# Side-chain recognition between a minibinder and a YusW-like protein

The target was a YusW-like protein from Bacillus.

Target sequence: MPKFLPLLFLLLVATSCEGPNETVNPPPPITNEQEGILVGQNPFHYSFFELDVKYHGIDDKLLAQYRFIEDEVFAKYSDHDENVDLDGEEAFQLLKPKLTALSLTKETSANQLMTRLFEQFPIRNDFRLVEVKVRFMDGEEKVFKRFHDEAQELYSKVK

Starting binder sequence: NSKYYVLENKSDEEIIEDLIEILKYIIEKLKSGKVTEKEKRPYSKFLDMVDIYLDLGNEELIKLYKEVKELMNQ

Predicted structure:
């Protein structure tokens, strides 16, 4: 089993369309254009965190991504409203205090997470979707999706 | 304070299945002829939610979305 292959990339690509043990929403693969930051120890309880906020414009979004792979950190932070598009060290330095304040663990409730997200990230109230994906170090994954309350009202009532 | 509505651990495919069932419900209600203009507003807001998922290419979702939009314009 060659460790020289990008093992995380192979795991992401090996997801099955039919498999019952598939992750719900696998993390996107790491590309050659992304540079890792050697840190040695993962400062968080998870190997993947992604906040994706969609607004009404096609490019009108907020994206925050953290990934820990083999002692390296990969980070992205994009905020269309602030004309910010960071990766690597700059993204990680911005994200690290915000992720620390989130204190996200397996025991964190959806309401606690949403409260902390709105405190730490500049999320506008006119969002269409706030989505968080997380993969903990033991492989457990969680996905949290909040649609704007008016859009979700019928969904919650019927289902 | 206010409680957030949060969907936990639902895949995009599971959400699309739910959206399809709800669109069928909306179609049935609209075809009954008993939906007032005030009652149509929640349907319009629900279509904004469905729109997020149209790019995933589910043909039934796209078909039902279009049918609801047509019925809403009657």

All structures and changes in binding described here were predicted by computation, not measured.

## The second helix and the paired strand

The first variant, M49A, was favored by the calculation and became the parent sequence. Met49, in the binder's second helix, had lain against target Phe147, Ala151 and Tyr155, whereas alanine reached only Phe147. Elsewhere, binder Tyr4 gained target Phe118 and binder Leu7 settled against target Lys145, although other contacts lapsed. The smaller side chain may have let the binder seat itself differently.

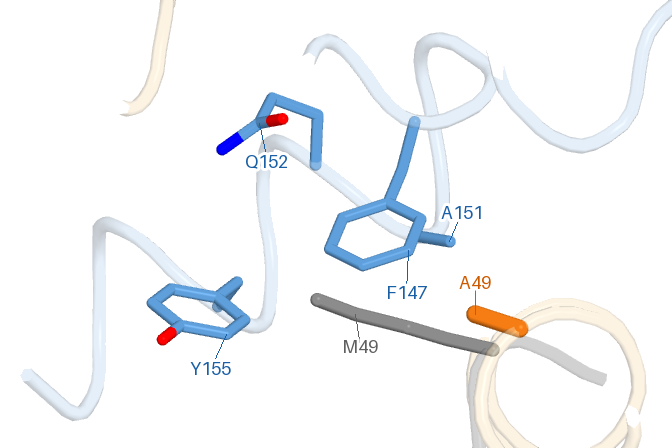
M49A beside target Phe147, Ala151 and Tyr155, with the old side chain in gray, the new one in orange and target residues in blue. Dashes in these pictures mark polar contacts in a single prediction; the description keeps to bonds found in a majority of the models.

V6D+K45I+A49M+Y53I was strongly disfavored, and the binder could no longer be placed reliably. Val6, on the binder's strand, had occupied a nonpolar patch formed by target Ala110, Met114 and Phe144. Burying a carboxylate there would probably be costly, but the three helix edits could also have contributed.

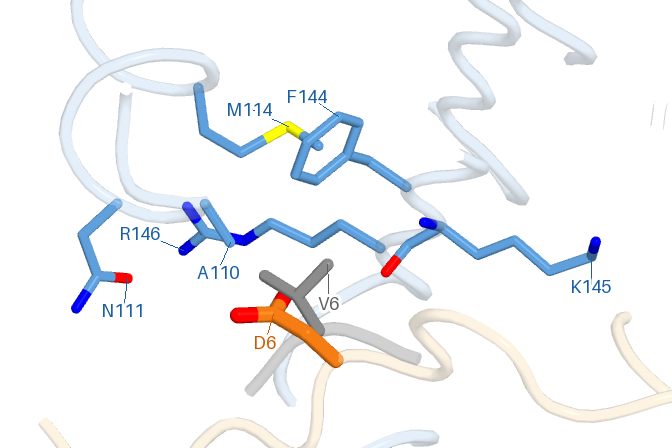
V6D among target Ala110, Met114 and Phe144.

The calculation disfavored N9L. Asn9, in the loop after the binder's strand, had held the backbone of target Val143 through both its main chain and its side chain. Leucine kept the main-chain hydrogen bond and touched target Lys142, but had no amide for the side-chain bond. That loss, along with lost hydrogen bonds at binder Tyr4 and Tyr5, plausibly outweighed the new contact.

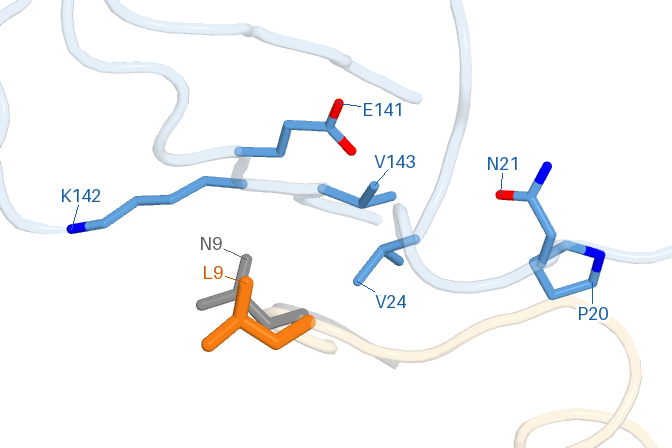
N9L next to target Lys142 and Val143.

Y5F left the calculation essentially unmoved and was not retained. In this binder loop, either ring rested against target Gln152, and the backbone hydrogen bond to target Arg146 persisted. The hydroxyl appeared to contribute little in this setting.

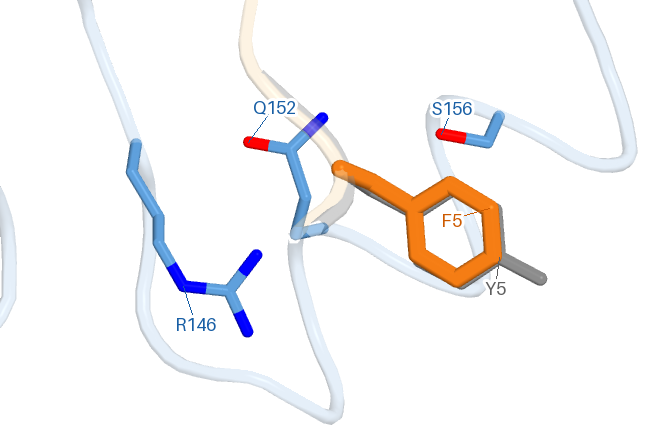
Y5F with target Arg146, Gln152 and Ser156.

## Around target Leu154 and along the strand

F46I was favored and joined M49A in the parent sequence. Phe46, in the binder's second helix, had touched target Leu154 and Tyr155, while isoleucine met Ala151 and Leu154. Binder Lys45 gained contacts with target His148 and Ala151, and binder Glu21 with target Lys159. A more compact hydrophobic side chain may have let the helices fit together better.

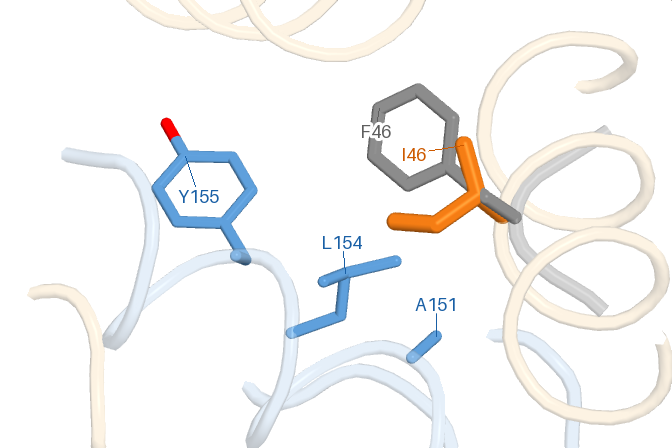
F46I facing target Ala151, Leu154 and Tyr155.

Y4V+Y5E+L7I+Y53S was heavily disfavored and yielded no dependable bound arrangement. The edits removed binder rings that had covered target Met114 and Phe118 (Tyr4), Gln152 (Tyr5) and Phe147 (Tyr53). They also changed the branching of binder Leu7, whose backbone had paired with target Lys145. Lost aromatic surface was a likely cause, though no edit was isolated.

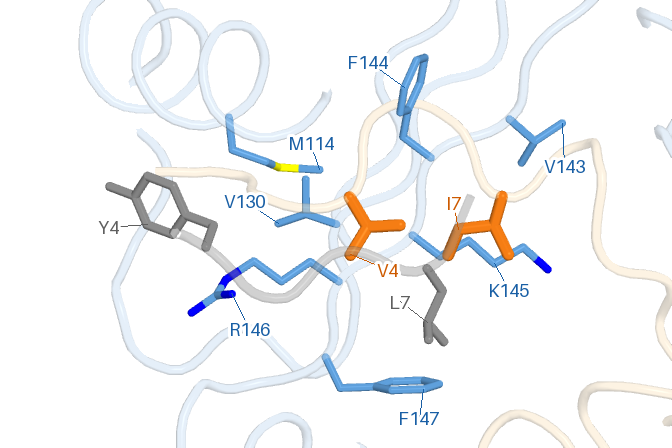
L7I and Y4V laid onto the parent's pose, near target Met114, Lys145, Arg146 and Phe147.

The calculation strongly disfavored P42L. Pro42, in the binder's second helix, had touched target Leu154, and leucine kept that contact while adding target Glu150. Binder Ile26, however, lost target Leu154, and binder Lys45 lost target His148. These modest shifts did not readily explain so large a penalty.

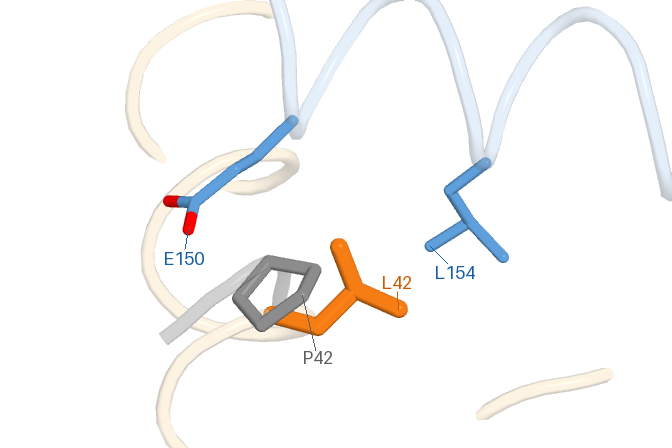
P42L beside target Glu150 and Leu154.

V6D+N9E+Y53V+L56E was strongly disfavored, with no trustworthy model of the complex. Aspartate again replaced the valine at the nonpolar patch, and glutamate could not donate the side-chain hydrogen bond that binder Asn9 had offered to target Val143. Binder Tyr53 also gave up the ring that had met target Phe147, while binder Leu56 had made no consistent contact. Several of these edits could have done harm.

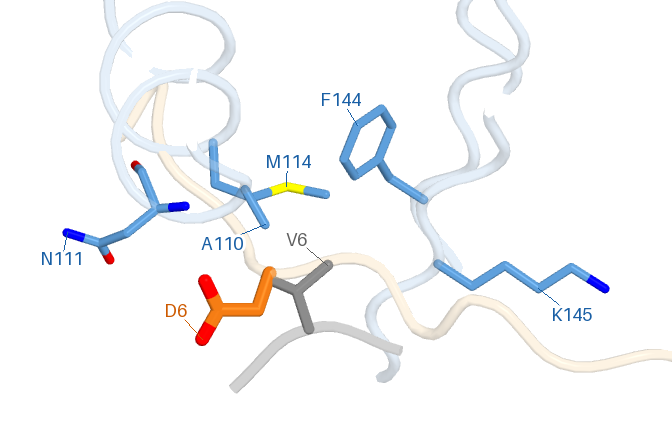
V6D superimposed on the parent's pose, with target Ala110, Met114 and Phe144.

Y5F+V6D+L7V+S11K was disfavored by a wide margin. Binder positions 5 and 6 lost their stable hold on the target. Binder Val7 still touched target Lys145 and Tyr155, but lacked leucine's backbone pairing and its contact with target Phe147, and binder Lys11 found no lasting partner. The strand seemed to have loosened, perhaps through the new charge, the shorter side chain at position 7, or both.

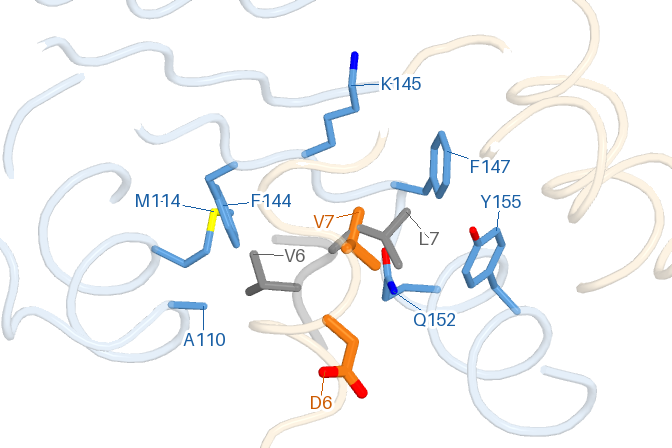
L7V and V6D with target Met114, Phe144, Lys145, Phe147 and Tyr155.

## The flanking helices and the N-terminal loop

The calculation heavily disfavored K10S+D12Y+L19M+I52K and found no convincing placement for it. Binder Asp12 had formed a salt bridge with target Lys145, and binder Leu19 had leaned on target Tyr155, while binder Lys10 had only grazed the surface. Binder Ile52 had lain against target Arg128 and Leu129, where lysine would bring like charges together. Poorer charge pairing was one possible explanation.

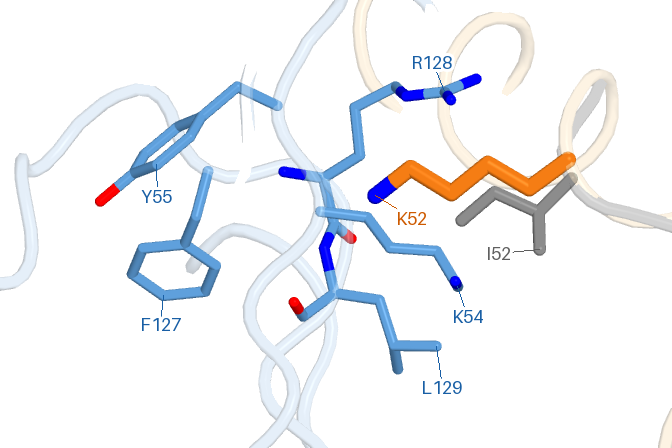
I52K placed on the parent's pose, near target Lys54, Arg128 and Leu129.

Y5F, now made in the parent sequence containing Ile46, was neither favored nor disfavored and was not kept. Phenylalanine preserved the contact with target Gln152 and the backbone bond to Arg146, but lost Ser156. New hydrogen bonds from binder Ser2 and Lys3 to target Asn111 brought no evident net benefit.

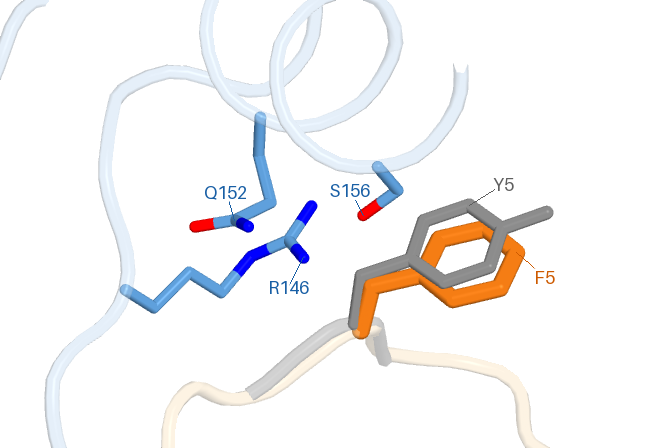
Y5F alongside target Arg146, Gln152 and Ser156.

Y5L+N9T+R41A+I52M was strongly disfavored. Binder Met52 reached further than isoleucine, adding target Lys54 and Phe147, but the other edits gave up polar interactions. Binder Ala41 could not form the salt bridge to target Glu150, Thr9 kept only the main-chain bond to target Val143, and Leu5 lost the bond to target Arg146. Binder Val6 also left target Phe144. Together, these losses probably exceeded any gain.

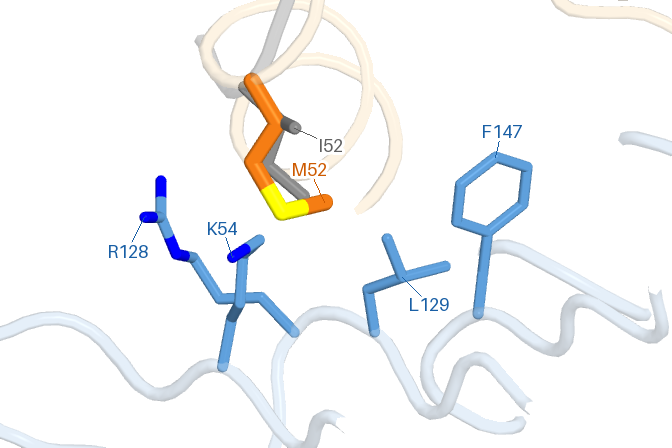
I52M among target Lys54, Arg128, Leu129 and Phe147.

The calculation favored Y5F+D12E+K24P+A49M, and all four edits entered the parent sequence. Binder Phe5 took up a new position against target Phe147, Ala151, Gln152 and Tyr155, with its backbone hydrogen-bonded to Phe147 and Asp149. The restored binder Met49 touched target Phe147 and Tyr155, so methionine was acceptable in this background. In the binder's first helix, Glu12 lost the salt bridge to target Lys145, and Pro24 made no regular target contact.

Because Y5F alone had been neutral, the rearrangement presumably depended on its companions. Proline can bend a helix, and neighboring binder Tyr25 did gain target Leu154, but the role of Pro24 was not tested separately.

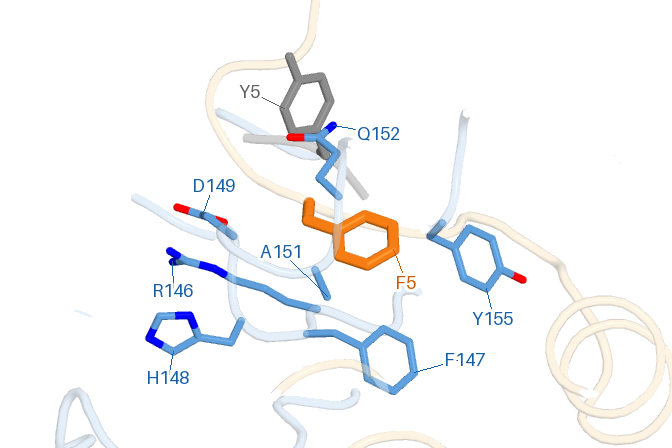
Y5F with target Phe147, Asp149, Ala151, Gln152 and Tyr155.

## The Met114 patch and the target helix at Glu150

V6F was disfavored by a large margin. On the binder's strand, phenylalanine retained target Ala110, Met114 and Arg146 and added Asn111, but lost valine's contact with Phe144. Hydrophobicity alone was apparently insufficient, and the ring may have been too bulky to sit where valine had.

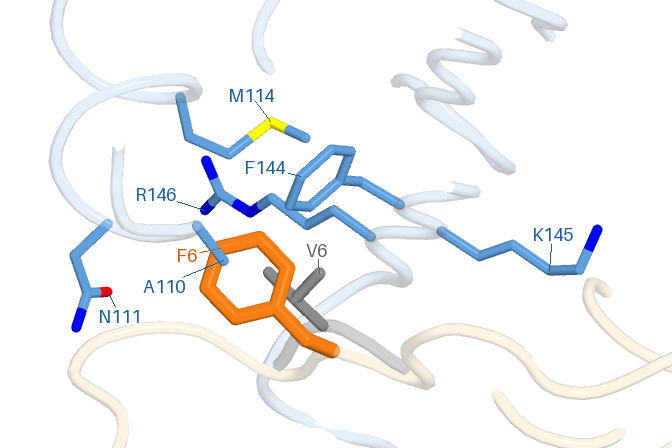
V6F among target Ala110, Asn111, Met114 and Phe144.

The calculation was indifferent to R41K, so arginine stayed in the binder's second helix. Both side chains lay along target Glu150 and formed a salt bridge with it, suggesting that either long, positively charged residue could serve.

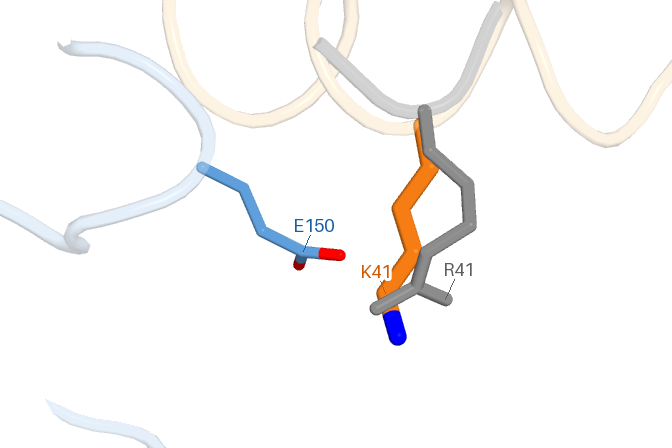
R41K opposite target Glu150.

The reversal F5Y was disfavored. Binder Tyr5 kept only target Gln152, losing the backbone hydrogen bonds and the contacts with target Phe147, Ala151 and Tyr155. This variant isolated a preference for phenylalanine in the current parent sequence. The hydroxyl, harmless in the earlier loop arrangement, probably could not be accommodated in the more enclosed one.

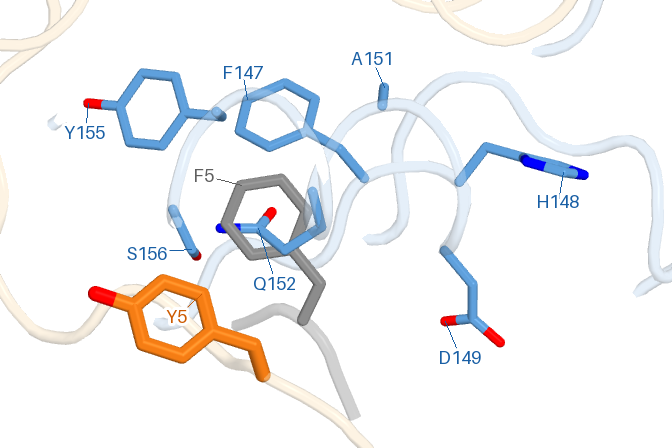
F5Y near target Phe147, Ala151, Gln152 and Tyr155.

P42I made no appreciable difference to the calculation, and proline was retained. Binder Pro42 now only brushed target Glu150 and Leu154. Isoleucine made fuller contact with Leu154, as did binder Ile22, while binder Ile46 lost target Tyr155. Proline was therefore not essential here, and the earlier penalty for leucine may have reflected its shape or the different parent sequence.

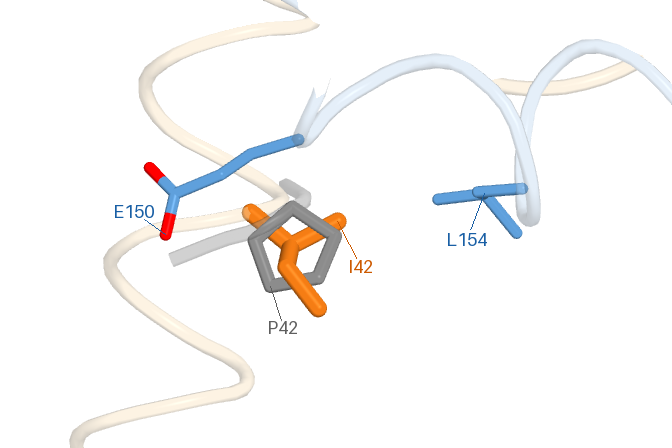
P42I beside target Glu150 and Leu154.

## The interface as a whole

The best design carried Y5F+D12E+K24P+F46I, with position 49 returned to methionine. The calculation strongly favored it over the starting sequence and predicted its interface with confidence.

Final binder sequence: NSKYFVLENKSEEEIIEDLIEILPYIIEKLKSGKVTEKEKRPYSKILDMVDIYLDLGNEELIKLYKEVKELMNQ

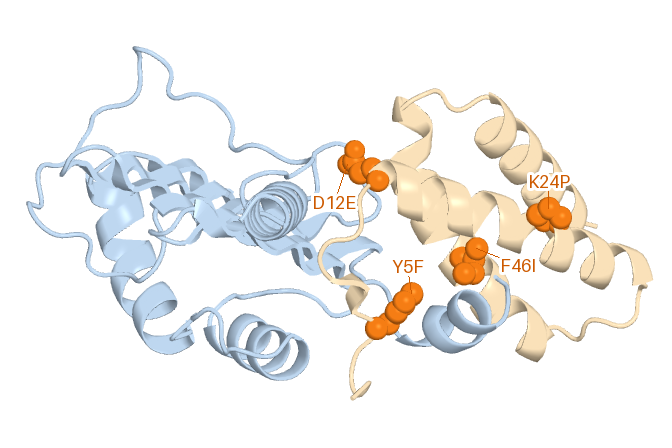
The final complex, with the target in pale blue, the binder in pale orange and side chains that differ from the start as orange spheres.

The predictions favored a binder whose backbone paired with target Val143, Lys145 and Phe147 through positions 9, 7 and 5. Along that segment, single edits supported asparagine at 9 for its additional hydrogen bond, compact valine at 6 for the nonpolar patch and, in the final background, phenylalanine at 5. Binder Tyr4 and Leu7 added contact surface, though they were changed only alongside other residues.

Across the helices, the favored design presented nonpolar side chains to target Phe147, Ala151, Leu154 and Tyr155. Isoleucine was preferred to phenylalanine at binder position 46, while alanine and methionine each appeared at 49 in a favored variant. Binder Leu19, Ile22, Ile52 and Tyr53 extended this surface. Salt bridges flanked it, from arginine or lysine at binder position 41 to target Glu150 and from binder Asp51 to target Arg128.

The predictions argued against a bulky ring at binder position 6 and leucine at 9 or 42. Less directly, they argued against aspartate at 6, lysine at 52 and the removal of several aromatic or polar contacts at once. An added contact did not by itself improve predicted binding, which seemed to depend more on how each side chain fitted with the rest of the interface.